The target, a bacterial HicB family antitoxin from a type II toxin-antitoxin system: MERYIGILRKTRSSDFGVEFPDLPGCFSAGSTLEEARAMASEALRLHLDGLAEDGENQPAPSDLDDVEKGLRGKRGEDFYALVEVEAEPEEQKVVRVNITLEEKLLKEIDSAASQEGMTRSGFLAEAARRSMSKARSTRPKSRARARRS

The starting design, a 67-residue minibinder: MREEAIRELERFIKSAKDEVNRWIYKRKLELVKNGELTKSAVKNFIKVAKLSEDEIRDLRRLAGFLR

The predicted pose of the binder on its target:
């Protein structure tokens, strides 16, 4: 997961601006907090994609403590918050798919998604990512498990 | 080309719509002077900031002076 600390700045009558100290030149802005956070996530993805295209390594993210130390003496002017921002997924193509699921399972999925504030598709995508990461190479699958009915 | 980029950023700083936008352009000016602001970085900013048509045109001109 690609996460960096963003410095969120705002004055009384300004837009919100975001800078990433680990990624010089990576900025975003928005007229609302929600917009600025969404734009920051996209800005991260675009910047990281650019580094990869140029054959450059992505920098290690600084800890919150490190970023905060670098901001010493700047409080009270245009500092608003420090936020951890996760980059948008790499080259997202949204594809509409049709799947068939057991009715009981689908109800359970919808209930769980609602509790997390997610859509059905968002929940399924996260569950699939988690499963693929966990099953990567730690345990071979057993076909006998699937069997018989 | 660097000198032209500096002049464009100085104009952006002078005409910035608020203090946060002015600060962003001041940071970009520092990066240009150090040779660290890229064309890609400016093009990306166009995508992730709410900009008027005039601002977009001017930022594209800035990008044209960069590598």
């Amino acid at each position: 997961m690609e996460r960096y600390i963003g410095i969120l700045r705002k004055t009384r009558s300004s837009d919100f601006g975001v800078e990433f100290p680990d990624l010089p030149g990576c900025f975003s802005a928005g007229s609302t907090l929600e917009e600025a956070r969404a734009m920051a996530s996209e800005a991260l993805r675009l910047h990281l994609d650019g580094l990869a295209e140029d054959g450059e390594n992505q920098p290690a993210p600084s800890d919150l403590d490190d970023v905060e130390k670098g901001l010493r003496g700047k409080r009270g002017e245009d500092f608003y918050a420090l936020v951890e921002v996760e980059a948008e997924p790499e080259e997202q193509k949204v594809v509409r798919v049709n799947i068939t699921l057991e009715e009981k399972l689908l109800k359970e999925i919808d209930s769980a998604a609602s509790q997390e504030g997610m859509t059905r598709s968002g929940f399924l995508a996260e569950a699939a990512r988690r499963s693929m990461s966990k099953a990567r190479s730690t345990r071979p699958k057993s076909r006998a498990r699937a069997r018989r009915s | 080309m660097r000198e032209e980029a500096i002049r464009e950023l100085e104009r952006f700083i002078k005409s910035a719509k608020d203090e946060v936008n002015r600060w962003i352009y001041k940071r970009k000016l520092e990066l240009v002077k150090n040779g660290e602001l890229t064309k890609s970085a400016v093009k990306n900013f166009i995508k992730v900031a709410k900009l008027s048509e005039d601002e977009i045109r001017d930022l594209r001109r800035l990008a044209g002076f960069l590598r």

The site on the target combined strand residues (Arg9, Glu19 and Phe27 to Ala29), loops around Ser14 and Pro24, and a helical surface running from Glu35 to Leu46. The binder laid its second helix across the strands and loops, while its third helix reached from target Phe27 to the helical surface. All structures and outcomes here are predictions from a structural model, and none has been verified by measurement. Each trial made one or more replacements in the incumbent, the best design up to that point, and was compared with it.

Trial 1 made the replacement Val20Glu in the binder's second helix, where valine rested against target Arg9, Lys10 and Ser14. The variant was predicted to bind far more weakly. The model could not place it reliably, so its contacts were unknown. Despite the basic residues nearby, a longer, charged side chain probably suited this spot poorly.

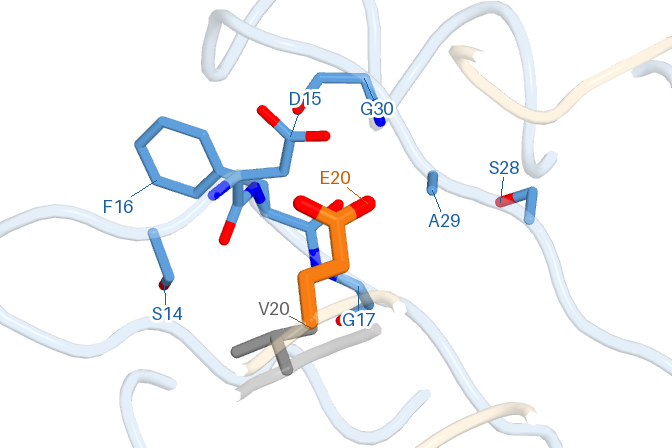
Val20Glu overlaid on the incumbent's pose near target Ser14 to Gly17, with the old side chain gray, the new one orange and target residues blue. In every panel, a dashed line is a polar contact in that particular model; some don't hold up in repeat predictions, and the text doesn't count them.

In trial 2, Arg27Lys replaced a binder arginine that formed a salt bridge with target Glu19 and lay against target Phe27. The calculation disfavored it. Lysine kept the Phe27 contact, but paired with target Glu77 instead of Glu19 and sat near the like charge of target Arg9. Positive charge alone was apparently insufficient, perhaps because arginine's longer reach and flat tip served Glu19 better.

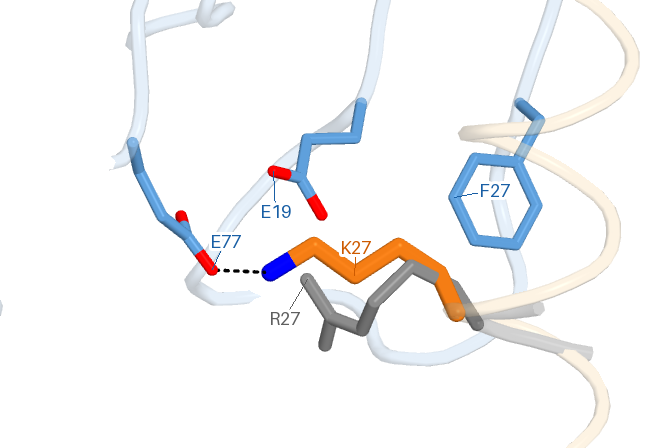
Arg27Lys with target Glu19, Phe27 and Glu77.

Trial 3 tested Val20Tyr, at the binder valine beside target Arg9, Lys10 and Ser14. It underperformed badly in silico, and no dependable complex emerged. A large aromatic ring may have needed more room than the site offered.

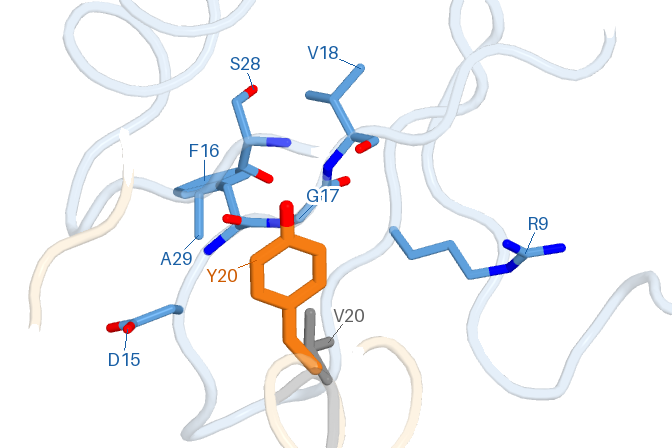
Val20Tyr overlaid on the incumbent's pose, among target residues including Arg9, Asp15, Phe16 and Gly17.

Lys28Pro, in trial 4, changed a second-helix residue that leaned on target Phe27. Predicted binding was much weaker, and the binder's placement became uncertain. Proline lacks the backbone hydrogen that a helix uses for bonding, so it likely distorted the helix carrying much of the interface.

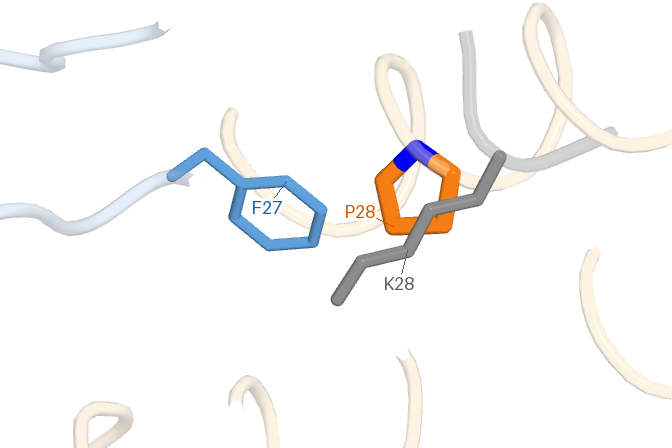
Lys28Pro beside target Phe27.

Trial 5 combined Trp23Lys, Ile24Phe and Lys28Val. All three original binder residues touched target Phe27, and the tryptophan also met target Arg9 and Glu19. The calculation strongly disfavored the combination and gave no trustworthy pose. Reshaping so much of the cover over Phe27 may have spoiled the fit, as might placing a lysine near Arg9, but the effects could not be separated.

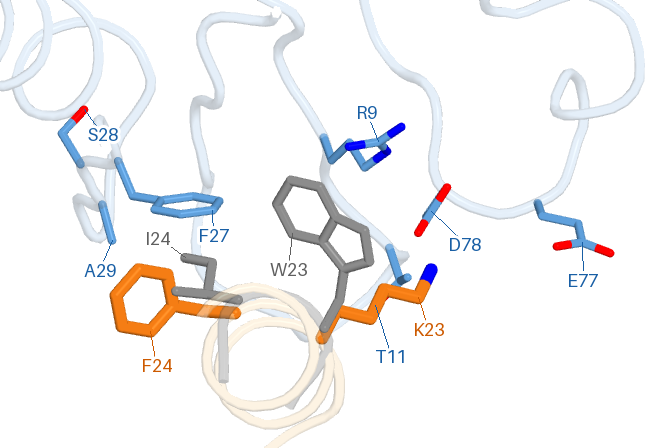
Trp23Lys and Ile24Phe overlaid on the incumbent's pose, with target residues including Arg9, Thr11 and Phe27.

Trial 6 introduced Glu19Tyr where the binder's glutamate lay against target Thr11. The modelled interface deteriorated. Tyrosine kept Thr11, reached target Ser14 and hydrogen-bonded to target Asp78, while binder Asp18 and Val20 both lost Ser14. The ring may have displaced its neighbours along the target loop, although they gained other contacts and the cause was unclear.

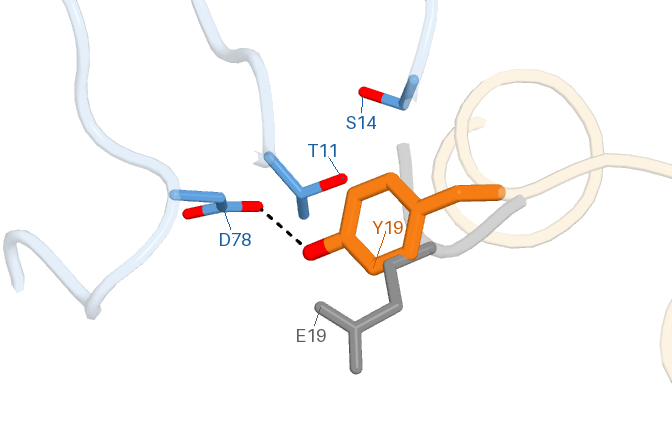
Glu19Tyr with target Thr11, Ser14 and Asp78.

Trial 7 brought together Asn21Asp, Arg27Lys and Val48Lys. Binder Asn21 only grazed target Asp15, and Arg27 paired with target Glu19. Val48, in the third helix, nestled among target Ser28, Met39, Glu42 and Ala43, with a backbone hydrogen bond to Ala29. The variant underperformed in silico and could not be positioned with confidence. Arg27Lys had already been unfavorable alone. An acid near Asp15 and a charge in the valine's partly nonpolar niche could have added to the cost.

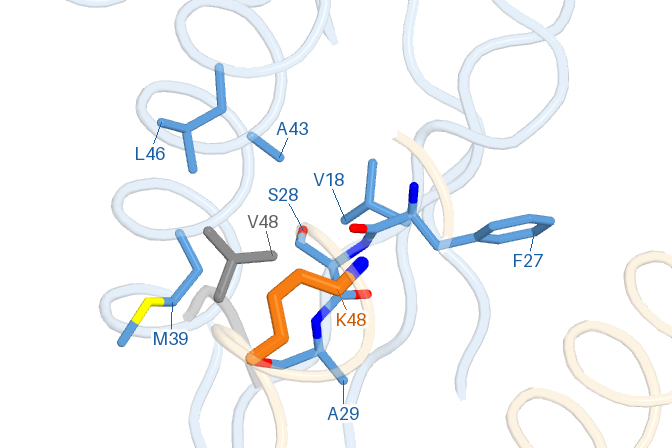
Val48Lys overlaid on the incumbent's pose, with target residues including Ser28, Met39, Ala43 and Leu46.

In trial 8, Val20Ser altered the binder's contact with target Arg9, Lys10 and Ser14. The variant was expected to bind far more weakly, and its pose was unresolved. Since serine is small, crowding could not explain every result at this position. Together, the glutamate, tyrosine and serine variants suggested a need for a side chain both compact and nonpolar.

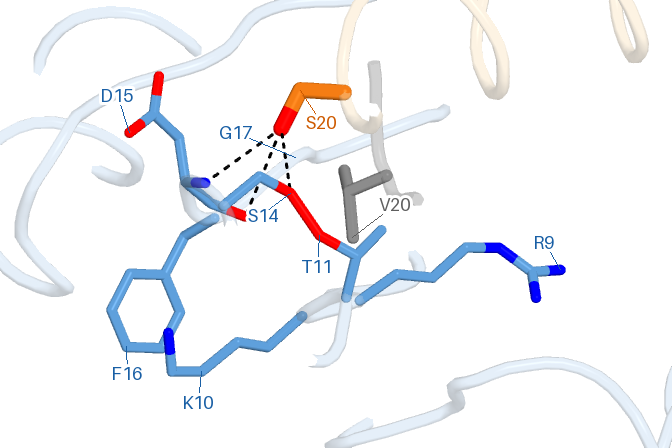
Val20Ser with target Arg9 to Thr11 and Ser14 to Gly17.

Trial 9 made the replacement Phe45Gln in the third helix, where the binder's ring met target Phe27. The modelled interface improved, and this variant became the incumbent. Glutamine still lay against Phe27 and added a hydrogen bond to its backbone. Binder Glu19 gained a hydrogen bond to target Thr11, while Val48 lost its backbone bond to target Ala29. The new residue may have engaged the target strand better than phenylalanine had, though the wider shifts could also have contributed.

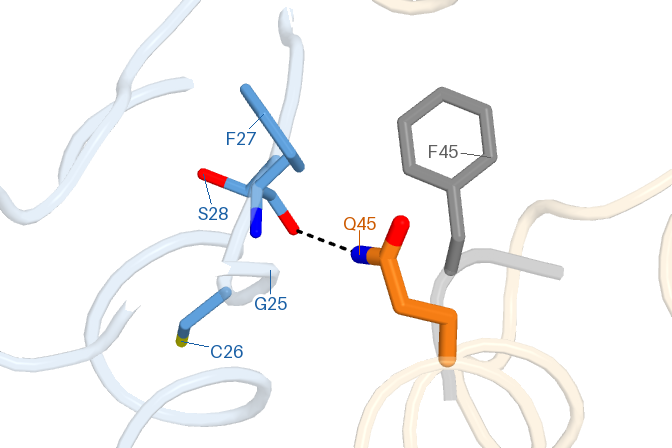
Phe45Gln with target Gly25 to Ser28.

Trial 10 applied Lys28Met, Ala41Asn and Gln45Trp. Binder Lys28 touched target Phe27, Ala41 touched target Gly25, and Gln45 held the hydrogen bond to the Phe27 backbone. The variant was predicted to bind more tightly, so all three replacements were carried forward. Methionine and asparagine kept their predecessors' partners. Tryptophan gave up the hydrogen bond but spread across target Phe27, Ser28 and Ala29. Broader coverage of that strand was a plausible benefit, although no replacement could be credited individually.

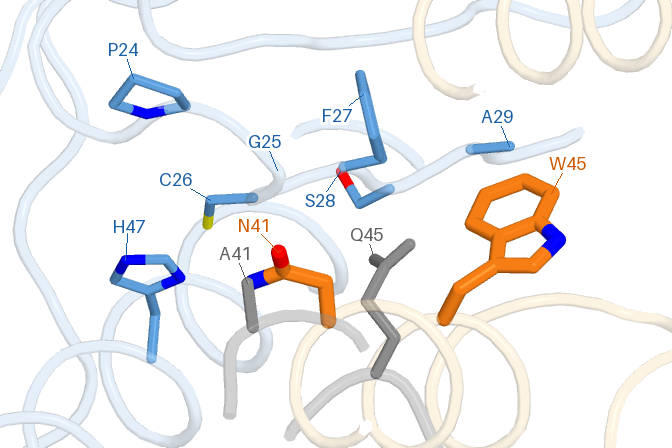
Gln45Trp and Ala41Asn with target Pro24 to Ala29 and His47.

Val48Glu followed in trial 11, at a binder valine then touching target Ser28, Glu42 and Ala43. The calculation disfavored the change. Glutamate retained those neighbours and reached target Met39, but brought its negative charge close to Glu42. Repulsion, and the cost of partly burying a charge, probably outweighed the added contact. The latter cost would also fit the earlier variant containing Val48Lys.

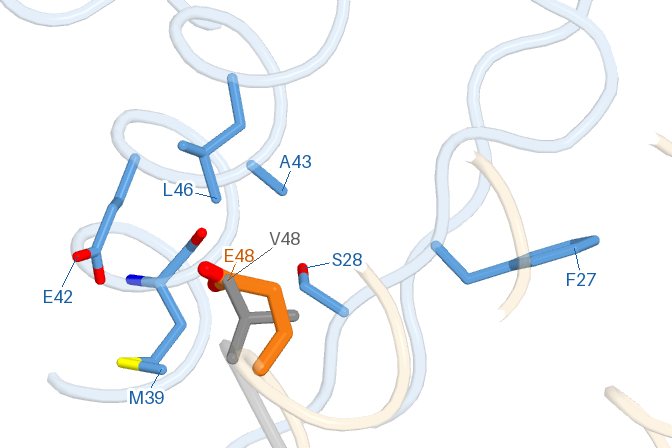
Val48Glu with target residues including Ser28, Met39, Glu42 and Ala43.

Trial 12 grouped Trp23Phe, Arg27Val and Glu30His. In the incumbent, Trp23 touched target Arg9, Gly17 and Glu19. Arg27 lay on target Phe27 and formed salt bridges with target Glu19 and Glu77, while Glu30 sat near the like charge of Glu77. The modelled interface deteriorated sharply. Phenylalanine kept only Arg9, valine kept only Phe27, and histidine made no lasting contact. Losing the salt bridges was a likely cause, consistent with Arg27Lys, but the smaller ring at position 23 may have shared the blame.

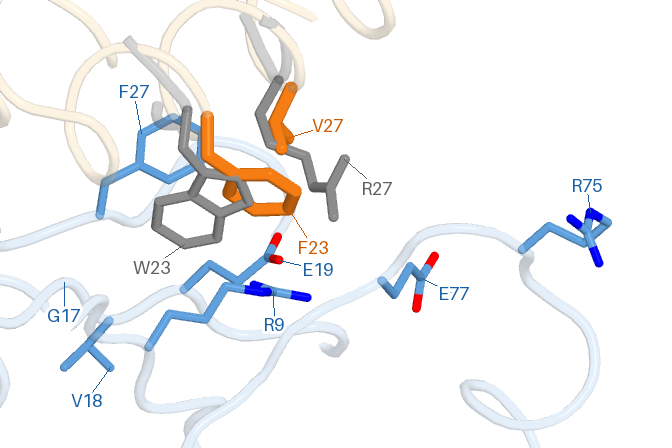
Arg27Val and Trp23Phe with target residues including Arg9, Gly17, Glu19, Phe27 and Glu77.

In trial 13, Met28Tyr exchanged a binder side chain resting on target Phe27. Predicted binding was about the same, and methionine stayed. Tyrosine touched the same ring, suggesting that an aromatic partner offered no particular advantage here.

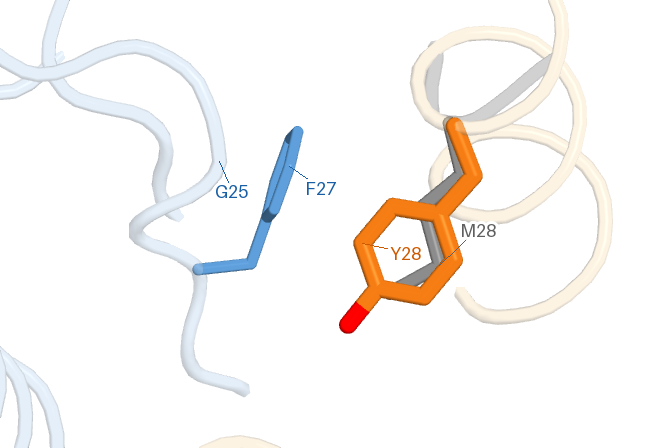
Met28Tyr with target Gly25 and Phe27.

Trial 14 tried Leu31Met farther along the second helix, where leucine contacted target Pro24 and Phe27. The variant performed on a par with the incumbent in silico and was not kept. Methionine preserved both contacts and added target Gly25. Either nonpolar side chain seemed able to cover this patch.

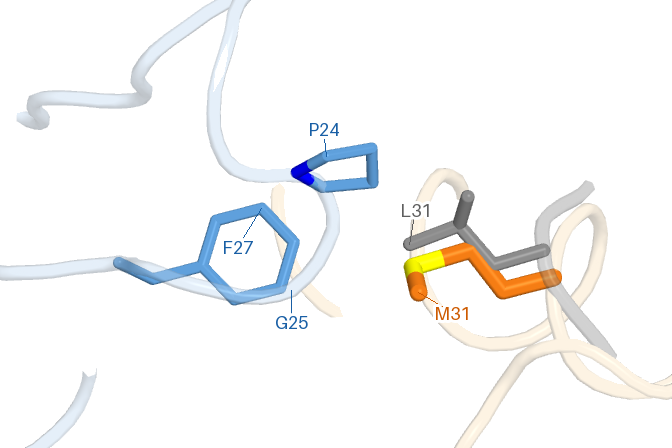
Leu31Met with target Pro24, Gly25 and Phe27.

Trial 15 made the replacement Asn21Tyr at a binder position that had no consistent contact with the target. The calculation favored it, and it became the incumbent. Tyrosine reached target Ala29, on the stretch already touched by binder Trp45. The larger side chain probably bridged a gap that asparagine had left open, extending the packing over that strand.

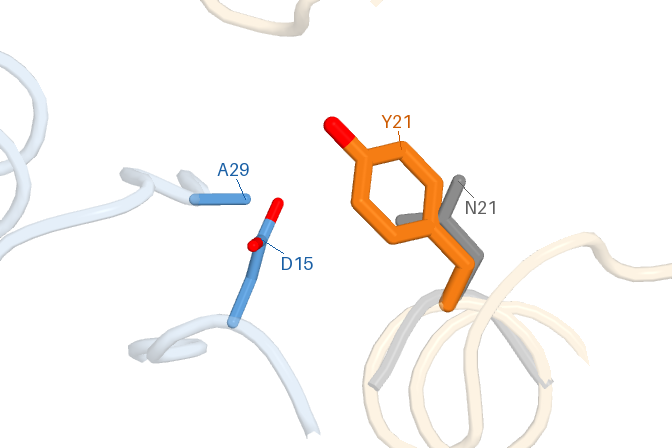
Asn21Tyr with target Asp15 and Ala29.

Met28Lys, in trial 16, restored the binder's original residue in place of the methionine against target Phe27. The modelled interface was essentially as good, and the incumbent stood. Lysine also touched Phe27, presumably through the nonpolar part of its chain. This suggested that the gain in trial 10 owed more to position 41, position 45 or both than to methionine.

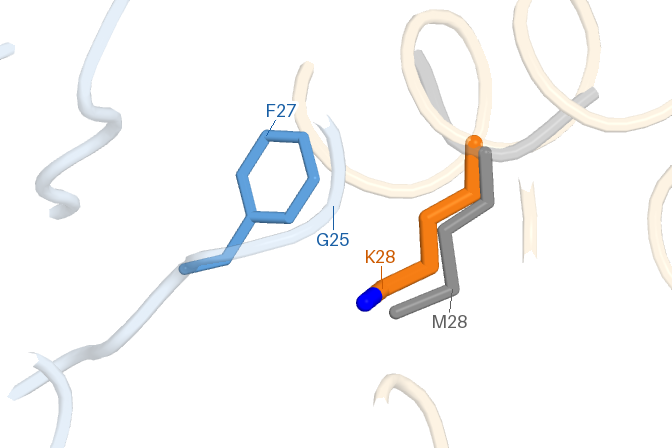
Met28Lys with target Gly25 and Phe27.

Trial 17 combined Asp18Asn, Met28Asn and Leu31Glu. Binder Asp18 touched target Ser14 and hydrogen-bonded to the backbone of target Asp15, despite their like charges. Met28 and Leu31 both lay on target Phe27, and Leu31 also met Pro24. The variant underperformed by a wide margin in silico. Asn18 hydrogen-bonded to Asp15, but Asn28 scarcely reached Phe27. Glu31 kept Phe27 and bonded to the backbone of target Gly25, while losing Pro24. The polar replacements probably eroded the nonpolar cover over Pro24 and Phe27, though their separate effects were unknown.

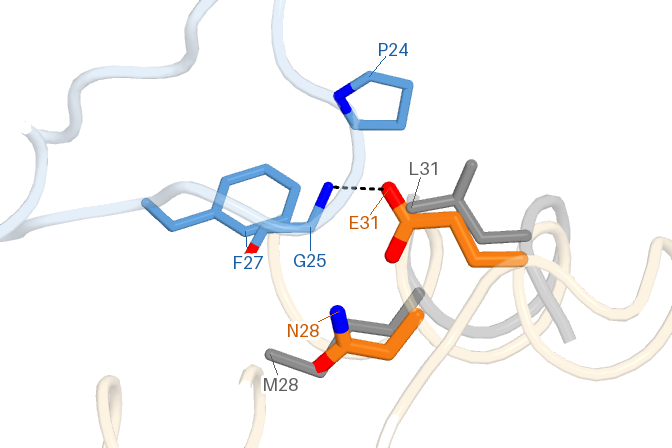
Leu31Glu and Met28Asn with target Pro24, Gly25 and Phe27.

Trial 18 tested Asp18Ser at the binder loop residue that met target Ser14 and the Asp15 backbone. The calculation showed no real preference, and aspartate was retained. Serine only brushed Asp15, while binder Glu19 gained hydrogen bonds to the backbone of target Arg12 and Ser13. Those bonds and the relief of charge repulsion may have offset the lost contacts.

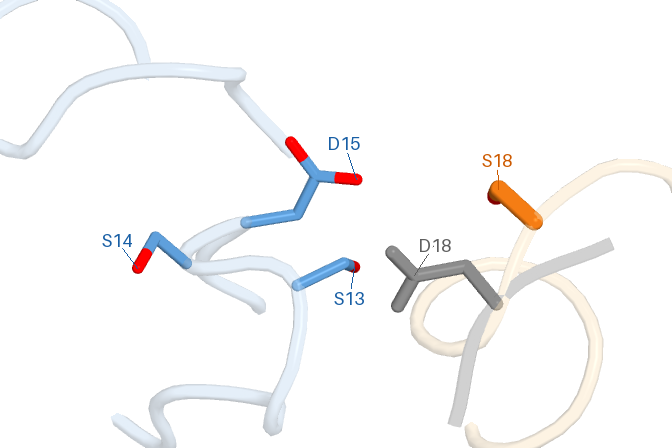
Asp18Ser with target Ser13, Ser14 and Asp15.

The best design overall was the one from trial 15: MREEAIRELERFIKSAKDEVYRWIYKRMLELVKNGELTKSNVKNWIKVAKLSEDEIRDLRRLAGFLR

It differed from the start by Asn21Tyr, Lys28Met, Ala41Asn and Phe45Trp. It was predicted to bind far more tightly than the starting design, and its interface was modelled with confidence.

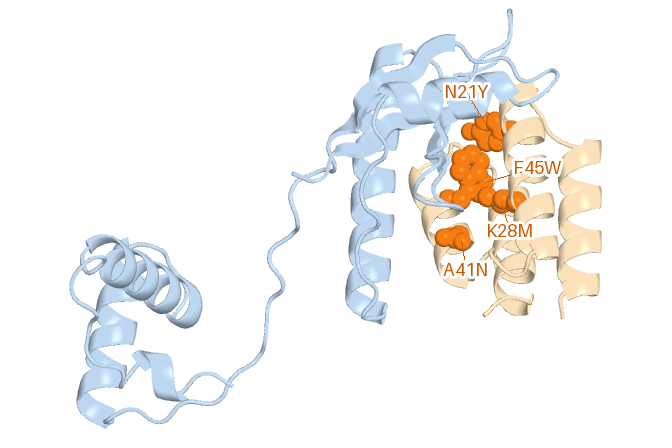
The whole final complex, with the target pale blue, the binder pale orange and the side chains that differ from the start as orange spheres.

The predictions favored a binder that covered the target's Phe27 to Ala29 strand, with Tyr21 reaching Ala29, Trp45 lying along the strand, and Ile24, position 28 and Leu31 gathered around Phe27. Position 28 accepted methionine, lysine or tyrosine, and position 31 leucine or methionine. Glutamine also outperformed phenylalanine at position 45. Beside this patch, the predictions favored compact, nonpolar valines at binder positions 20 and 48, and arginine at 27 to pair with target Glu19 and Glu77. Trp23 appeared worth keeping, although it was never changed alone.

The calculation disfavored glutamate, tyrosine or serine at binder position 20, tyrosine at 19, lysine at 27, proline within the second helix and an acid facing target Glu42. Polar replacements at 28 and 31 fared poorly as part of a combination. Added contacts did not help by themselves, and seemed to pay off when they extended the packing on the strand while leaving these anchors in place.